Sequence variants of a nanobody against ribosomal protein uS5

The target is small ribosomal subunit protein uS5 from Campylobacter jejuni subsp. jejuni serotype O:6.

Target sequence: MEKYNREEFEEVIVDIGRVTKVVKGGRRFRFTALVIVGNRKGLVGVGYGKAKEVPDAIRKAVDDAFKNIVEVKTKGSTIAHDVEVKYNASRILLKPASEGTGVIAGGSTRPIVELAGIKDILTKSLGSNNSANVVRATIKALTMLKG

Starting nanobody (VHH), numbered sequentially along the chain: EVQLVESGGGVVQPGGSLRLSCAASGFTYPDAFEYWYRQAAGIERELIASISPFGKTDYVDSVKGRFTISRDNSENTMYLQMNSLRAEDTGLYYCARLDFREVAGLVYPIPDAYYWGQGTLVTVSS

In silico complex, binder last:
């Protein structure tokens, strides 16, 4: 039984990558996908998939994202307090913002906070801009919110 | 509805050339990831060439130097120029496209927007 009704979630791809595997007779490719899913009501997930074909990698990433849904505790249209986290070489700072500020985020942080349903927030990405690290750091930061 | 129509397949002798086309219609945004796959009888379909929305191309080793993927945005058509064809290039060639959609006021590729063509047959024989 599926824990979440996937029809209530939006899904975006933040990265499609390629990895090379050296085998007998030459190089073979595997494709990777990094996907964000969210319902704009406090539930958001990140997933990663790898496969021989791009659409299979995407499907695996979507399935993985739904296994890793986290609940984001918000305060009205924003978050309750500052959070700063580090994930590998990436650092993410989240700060509350007043109603009407909008989402101040770049890169891979923006779809995460938007799909979580946060309408007003200030974010800063420091260090590495690698999409996977930024996404993981952002999710980690969101899970630290106390409400 | 996004539709992809391949053409240009046929019978060719070893060492010959063919140009495959993939005409796309029904998309909302012209930017896309686009792919060529091939499938020989009894073998799993394999991706052989790709082109990103920004024009970056990649190839598997078995076709690198012989095949060239390209795109003409004014005709909404992707091409695969195949030179120095070999018997092992025989197979059904498919194009595929990953489209972008607007989500929350920004444009992203989305999982549900992956489309396939019907395929065009290439036969390389004496």

All structures and binding effects described here are computational predictions, not measurements.

Round 1. The starting design, which serves as the first reference, receives Y59E and is predicted to bind less readily. In CDR2, Y59 only grazes target R18 and F29, and glutamate finds no lasting contact. Neighbouring binder D58 stops packing against target R18, so the tyrosine may help position this segment.

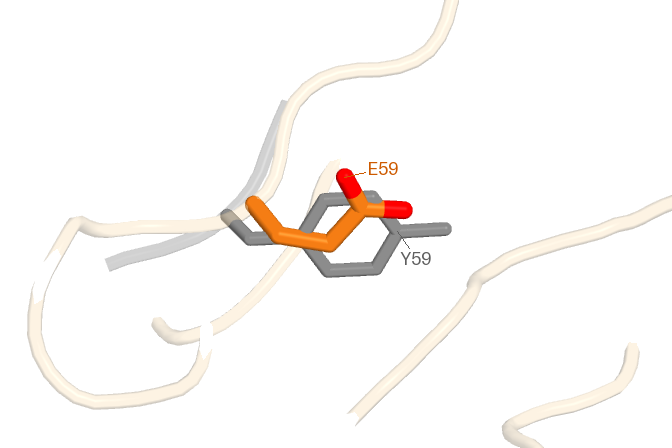
Close-up of Y59E, with the old side chain gray and the new one orange; target residues, blue in other close-ups, are too distant to appear. Dashes in these pictures mark polar contacts in a single prediction; the description keeps to bonds found in a majority of the models.

Round 2. With Y108F and Y114I in place, predicted binding is much weaker than for the reference. Both tyrosines lie in CDR3, Y108 against target V12 and P111, and Y114 against target V54 and P55. The variant cannot be placed reliably on the target, and this round does not separate the two changes.

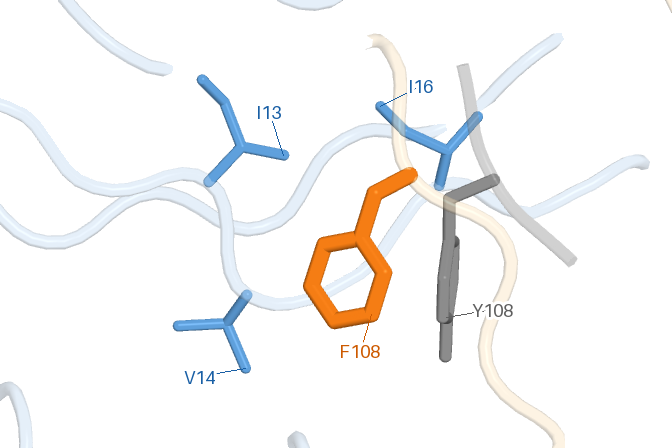
Y108F with target I13, V14 and I16, the old binder overlaid on the new pose.

Round 3. The Y114M variant is predicted to bind far worse. No dependable binding mode emerges, suggesting that a flexible methionine cannot replace the flat ring resting on target V54 and P55.

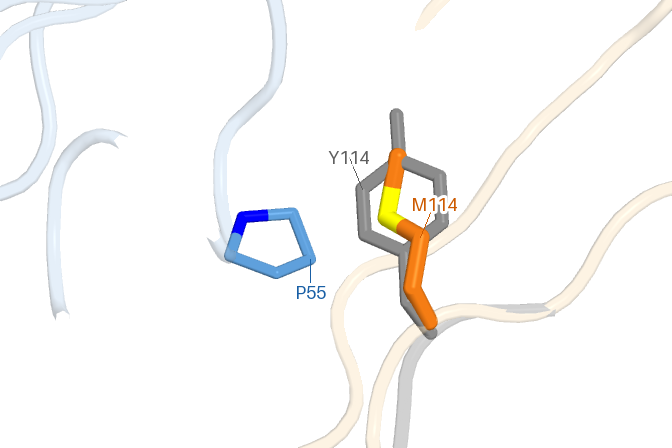
Y114M with target P55, the old binder overlaid on the new pose.

Round 4. Carrying I110L, the binder is expected to bind much less readily. I110 in CDR3 only brushes target E11 and I13, yet its isomer leaves the complex poorly defined. These light contacts do not explain so large an effect.

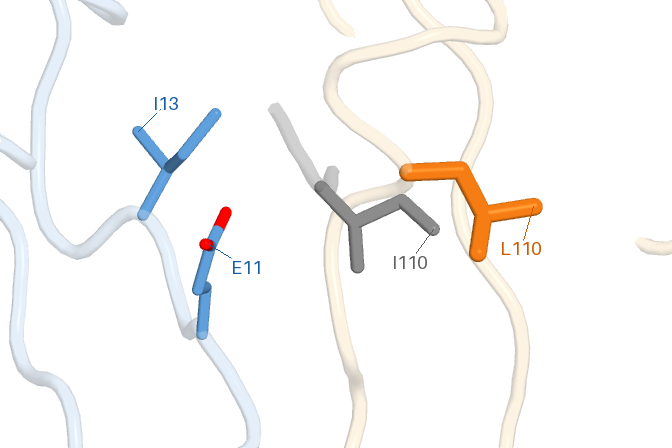
I110L with target E11 and I13.

Round 5. With I110K in place, modelled binding is far weaker than for the reference, and the binder's placement is uncertain. Since both leucine and lysine fare badly, the β-branched shape of isoleucine may help hold the loop's conformation.

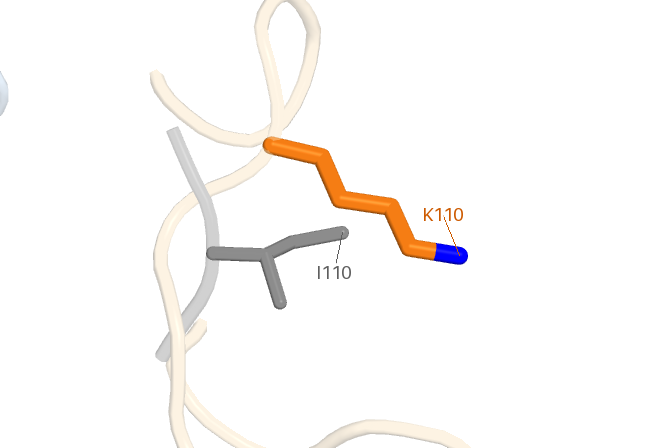
I110K, with the old binder superposed on the new pose.

Round 6. The Y59L and Y114L variant is predicted to bind far worse and has no reliable pose. It removes one ring near target R18 and F29 and another from target V54 and P55. The result fits the sensitivity of position 114 in round 3, although Y59L may contribute.

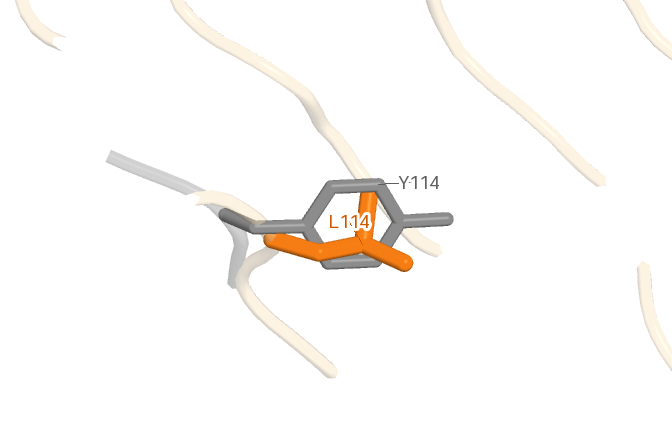
Y114L, with the old binder superposed on the new pose.

Round 7. Given D58Y and L106Y, the binder is expected to bind less readily. The first change removes the CDR2 carboxylate that pairs with target R18, and the second enlarges a CDR3 residue resting on target R110. The new contacts are uncertain, and neither change can be singled out.

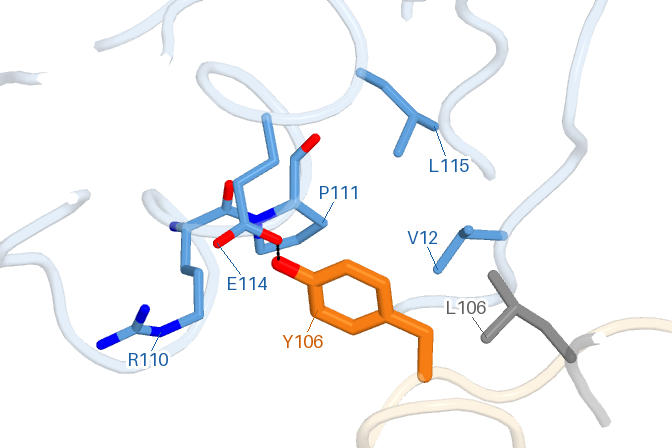
L106Y with target V12, R110, P111, E114 and L115, the old binder overlaid on the new pose.

Round 8. With P109D in place, computed binding is much weaker than for the reference, and no clear pose remains. P109 in CDR3 packs against target I13 and shares a backbone hydrogen bond with it. A carboxylate probably suits this spot poorly, given the nonpolar partner and nearby target E11.

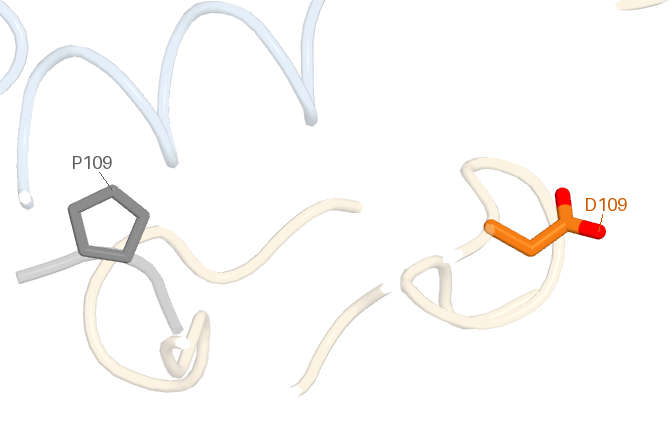
P109D, with the old binder superposed on the new pose.

Round 9. The Y108R variant is predicted to bind worse. Arginine keeps the contacts with target V12 and P111 and adds a hydrogen bond to the backbone of target G107. However, binder L98 loses target I16 and I58, and binder Y114 loses target V54. The lost nonpolar packing plausibly outweighs the gains.

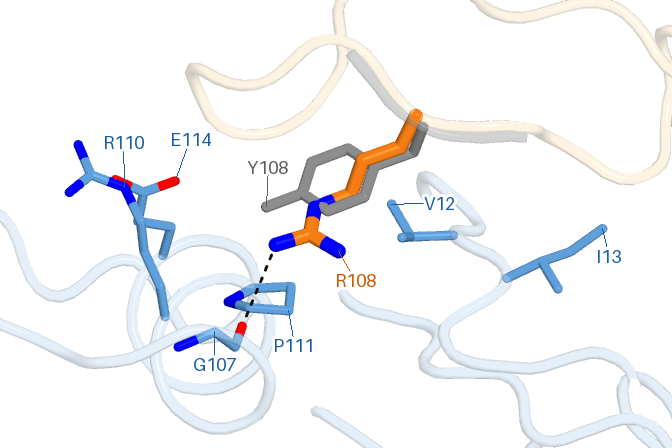
Y108R with target V12, I13, G107, R110, P111 and E114.

Round 10. Carrying A104R and P111E in CDR3, the binder is expected to bind far less readily and cannot be positioned with confidence. In the reference, binder A104 touches target E114, while binder P111 sits among target E11, I13, I58 and V62. Glutamate seems ill suited to that mostly nonpolar, partly acidic patch, though its effect is not isolated.

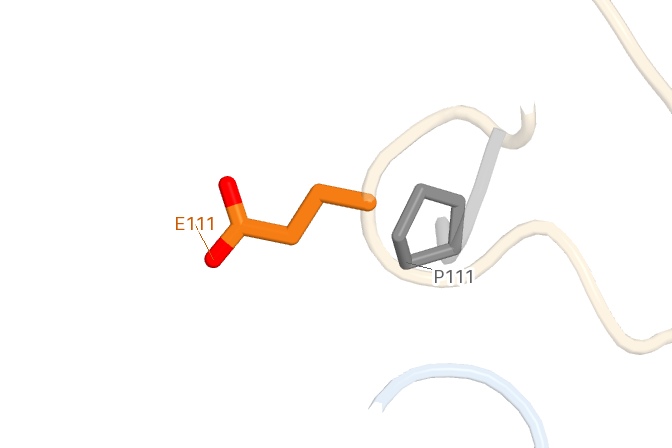
Binder P111E, with the old binder superposed on the new pose.

Round 11. With D58W in place, predicted binding is much weaker than for the reference, and the pose is unresolved. Tryptophan adds bulk and cannot keep the salt bridge to target R18. Together with round 7, this suggests that a small acidic residue suits the position.

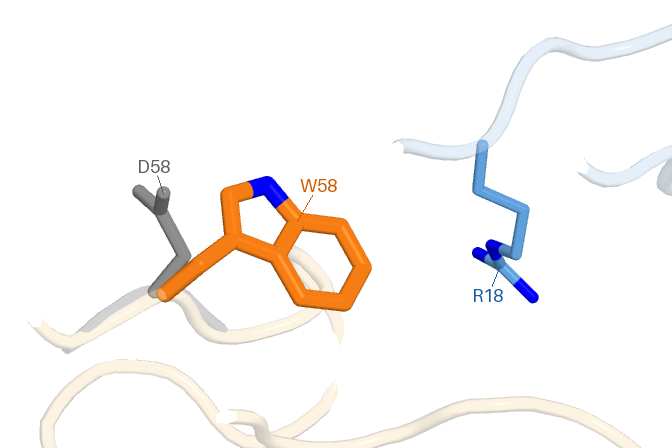
D58W with target R18, the old binder overlaid on the new pose.

Round 12. The L106M variant is predicted to bind better and becomes the reference. Methionine rests on target R110, as leucine does. Elsewhere, binder Y59 gains a backbone hydrogen bond to target R18, while binder D58 loses its packing there. An unbranched side chain may fit the target helix more easily, but the contacts give no clear cause.

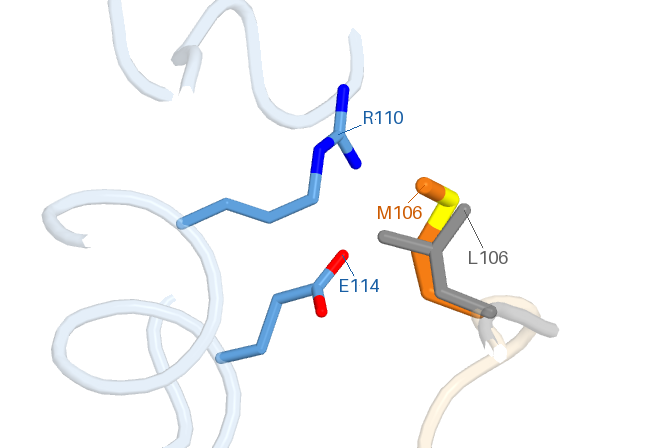
L106M with target R110 and E114.

Round 13. Given P109L and Y114F, the binder is expected to bind more readily, and both changes pass into the reference. L109 extends the packing from target I13 to E11 and I58, and its backbone hydrogen bond shifts from target I13 to E11. F114 still covers target V54 and P55. New hydrogen bonds join binder Y37 to target E53 and binder Y108 to target R40. The broader packing may help, but neither change is tested alone.

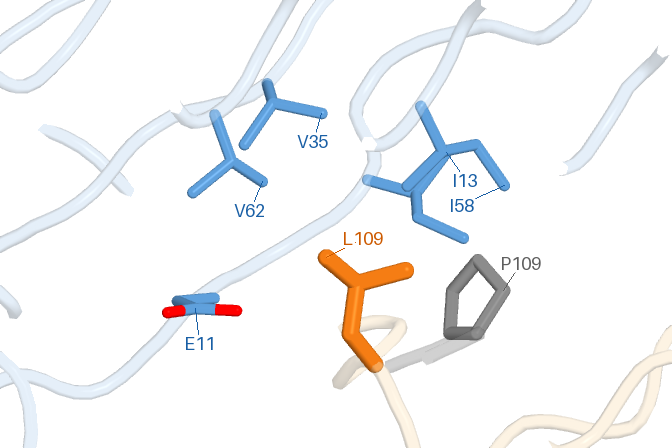
P109L with target E11, I13, V35, I58 and V62, the old binder overlaid on the new pose.

Round 14. With F100V in place, predicted binding is much stronger, and this variant becomes the reference. F100 in CDR3 has no persistent target contact, and valine only skims target I13. Binder F33 in CDR1 now packs against that isoleucine, while binder Y35 loses target F31. The benefit may be indirect, with the smaller residue letting the loops settle against the target.

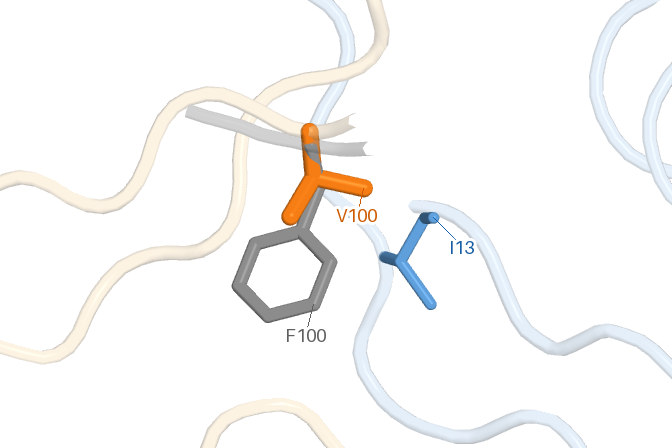
F100V with target I13.

Round 15. The F33Y and Y108R variant is predicted to bind worse. Position 33 keeps its contacts with target I13 and I16. Y108 in the reference packs against target E10 and V12 and hydrogen-bonds to target R40; arginine instead forms a salt bridge with E10 but brings a positive charge close to R40. Binder M106 also loses target R110, E114 and L115. Repulsion and lost packing could both contribute.

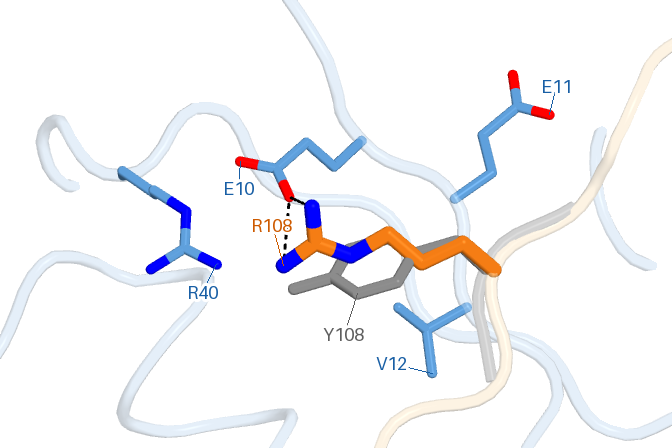
Y108R with target E10, E11, V12 and R40.

Round 16. Carrying F33Y and A104R, the binder is expected to bind about as before, and the reference stands. Either ring at 33 covers target I13 and I16, and either residue at 104 scarcely reaches target R110. This points to Y108R as the likelier cause of the decline in round 15.

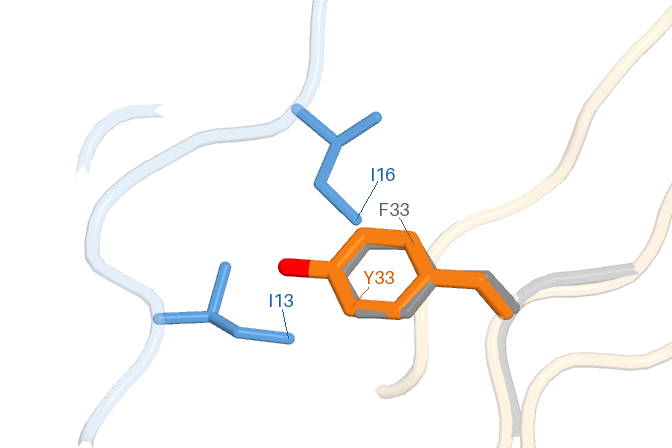
F33Y with target I13 and I16.

Round 17. With Y108F in place, computed binding is about the same as for the reference, which is retained. The ring still lies against target E10 and V12. The hydrogen bond to target R40 disappears, as do the contacts of binder M106 with target R110 and L115, apparently at little cost.

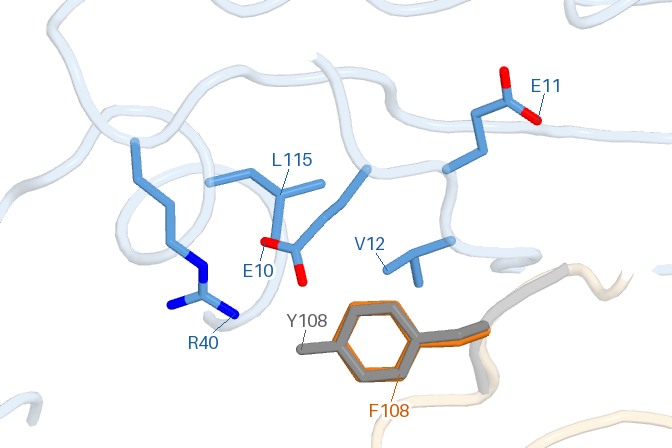
Y108F with target E10, E11, V12, R40 and L115.

Round 18. The Y108L variant is predicted to bind slightly worse and is not kept. Leucine only grazes target E10, E11 and V12, and binder M106 trades target R110, E114 and L115 for V12. An aromatic ring seems to cover this stretch of strand better.

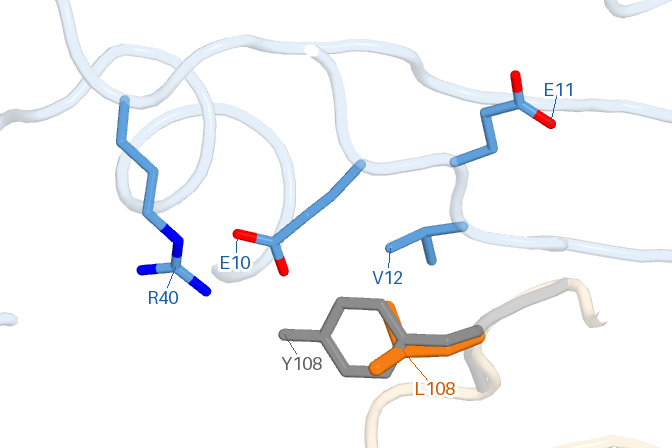
Y108L with target E10, E11, V12 and R40.

The best design overall is that of round 14, which carries F100V, L106M, P109L and Y114F. It is predicted to bind far better than the starting design, with a confidently modelled interface.

Final sequence: EVQLVESGGGVVQPGGSLRLSCAASGFTYPDAFEYWYRQAAGIERELIASISPFGKTDYVDSVKGRFTISRDNSENTMYLQMNSLRAEDTGLYYCARLDVREVAGMVYLIPDAFYWGQGTLVTVSS

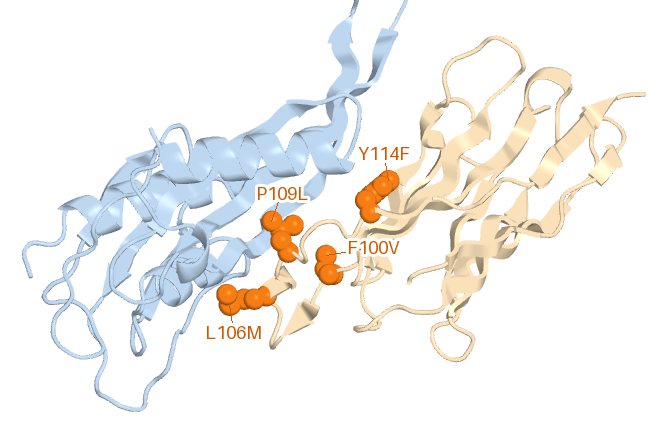
The final complex, with the target pale blue, the binder pale orange and the side chains that differ from the start as orange spheres.

Against this target, the predictions favor a largely nonpolar CDR3 that pairs with a target strand, through backbone hydrogen bonds from binder V107 to target I13 and from binder L109 to target E11. They favor methionine at 106 against the target helix bearing R110, P111, E114 and L115, and an aromatic ring at 108 over target E10 and V12. Leucine at 109, reaching target I13 and I58, does well together with phenylalanine at 114 over target V54 and P55. Valine at 100 and isoleucine at 110 are preferred despite little direct contact.

Outside CDR3, the models favor phenylalanine or tyrosine at 33 against target I13 and I16, and aspartate at 58 and tyrosine at 59 beside target R18. Binder Y35, Y37, L47 and V60 add packing but are not varied. The predictions argue against a bulky aromatic at 58, phenylalanine at 100, arginine at 108, leucine or lysine at 110, loss of the ring at 114, and acidic residues at 59, 109 and possibly 111.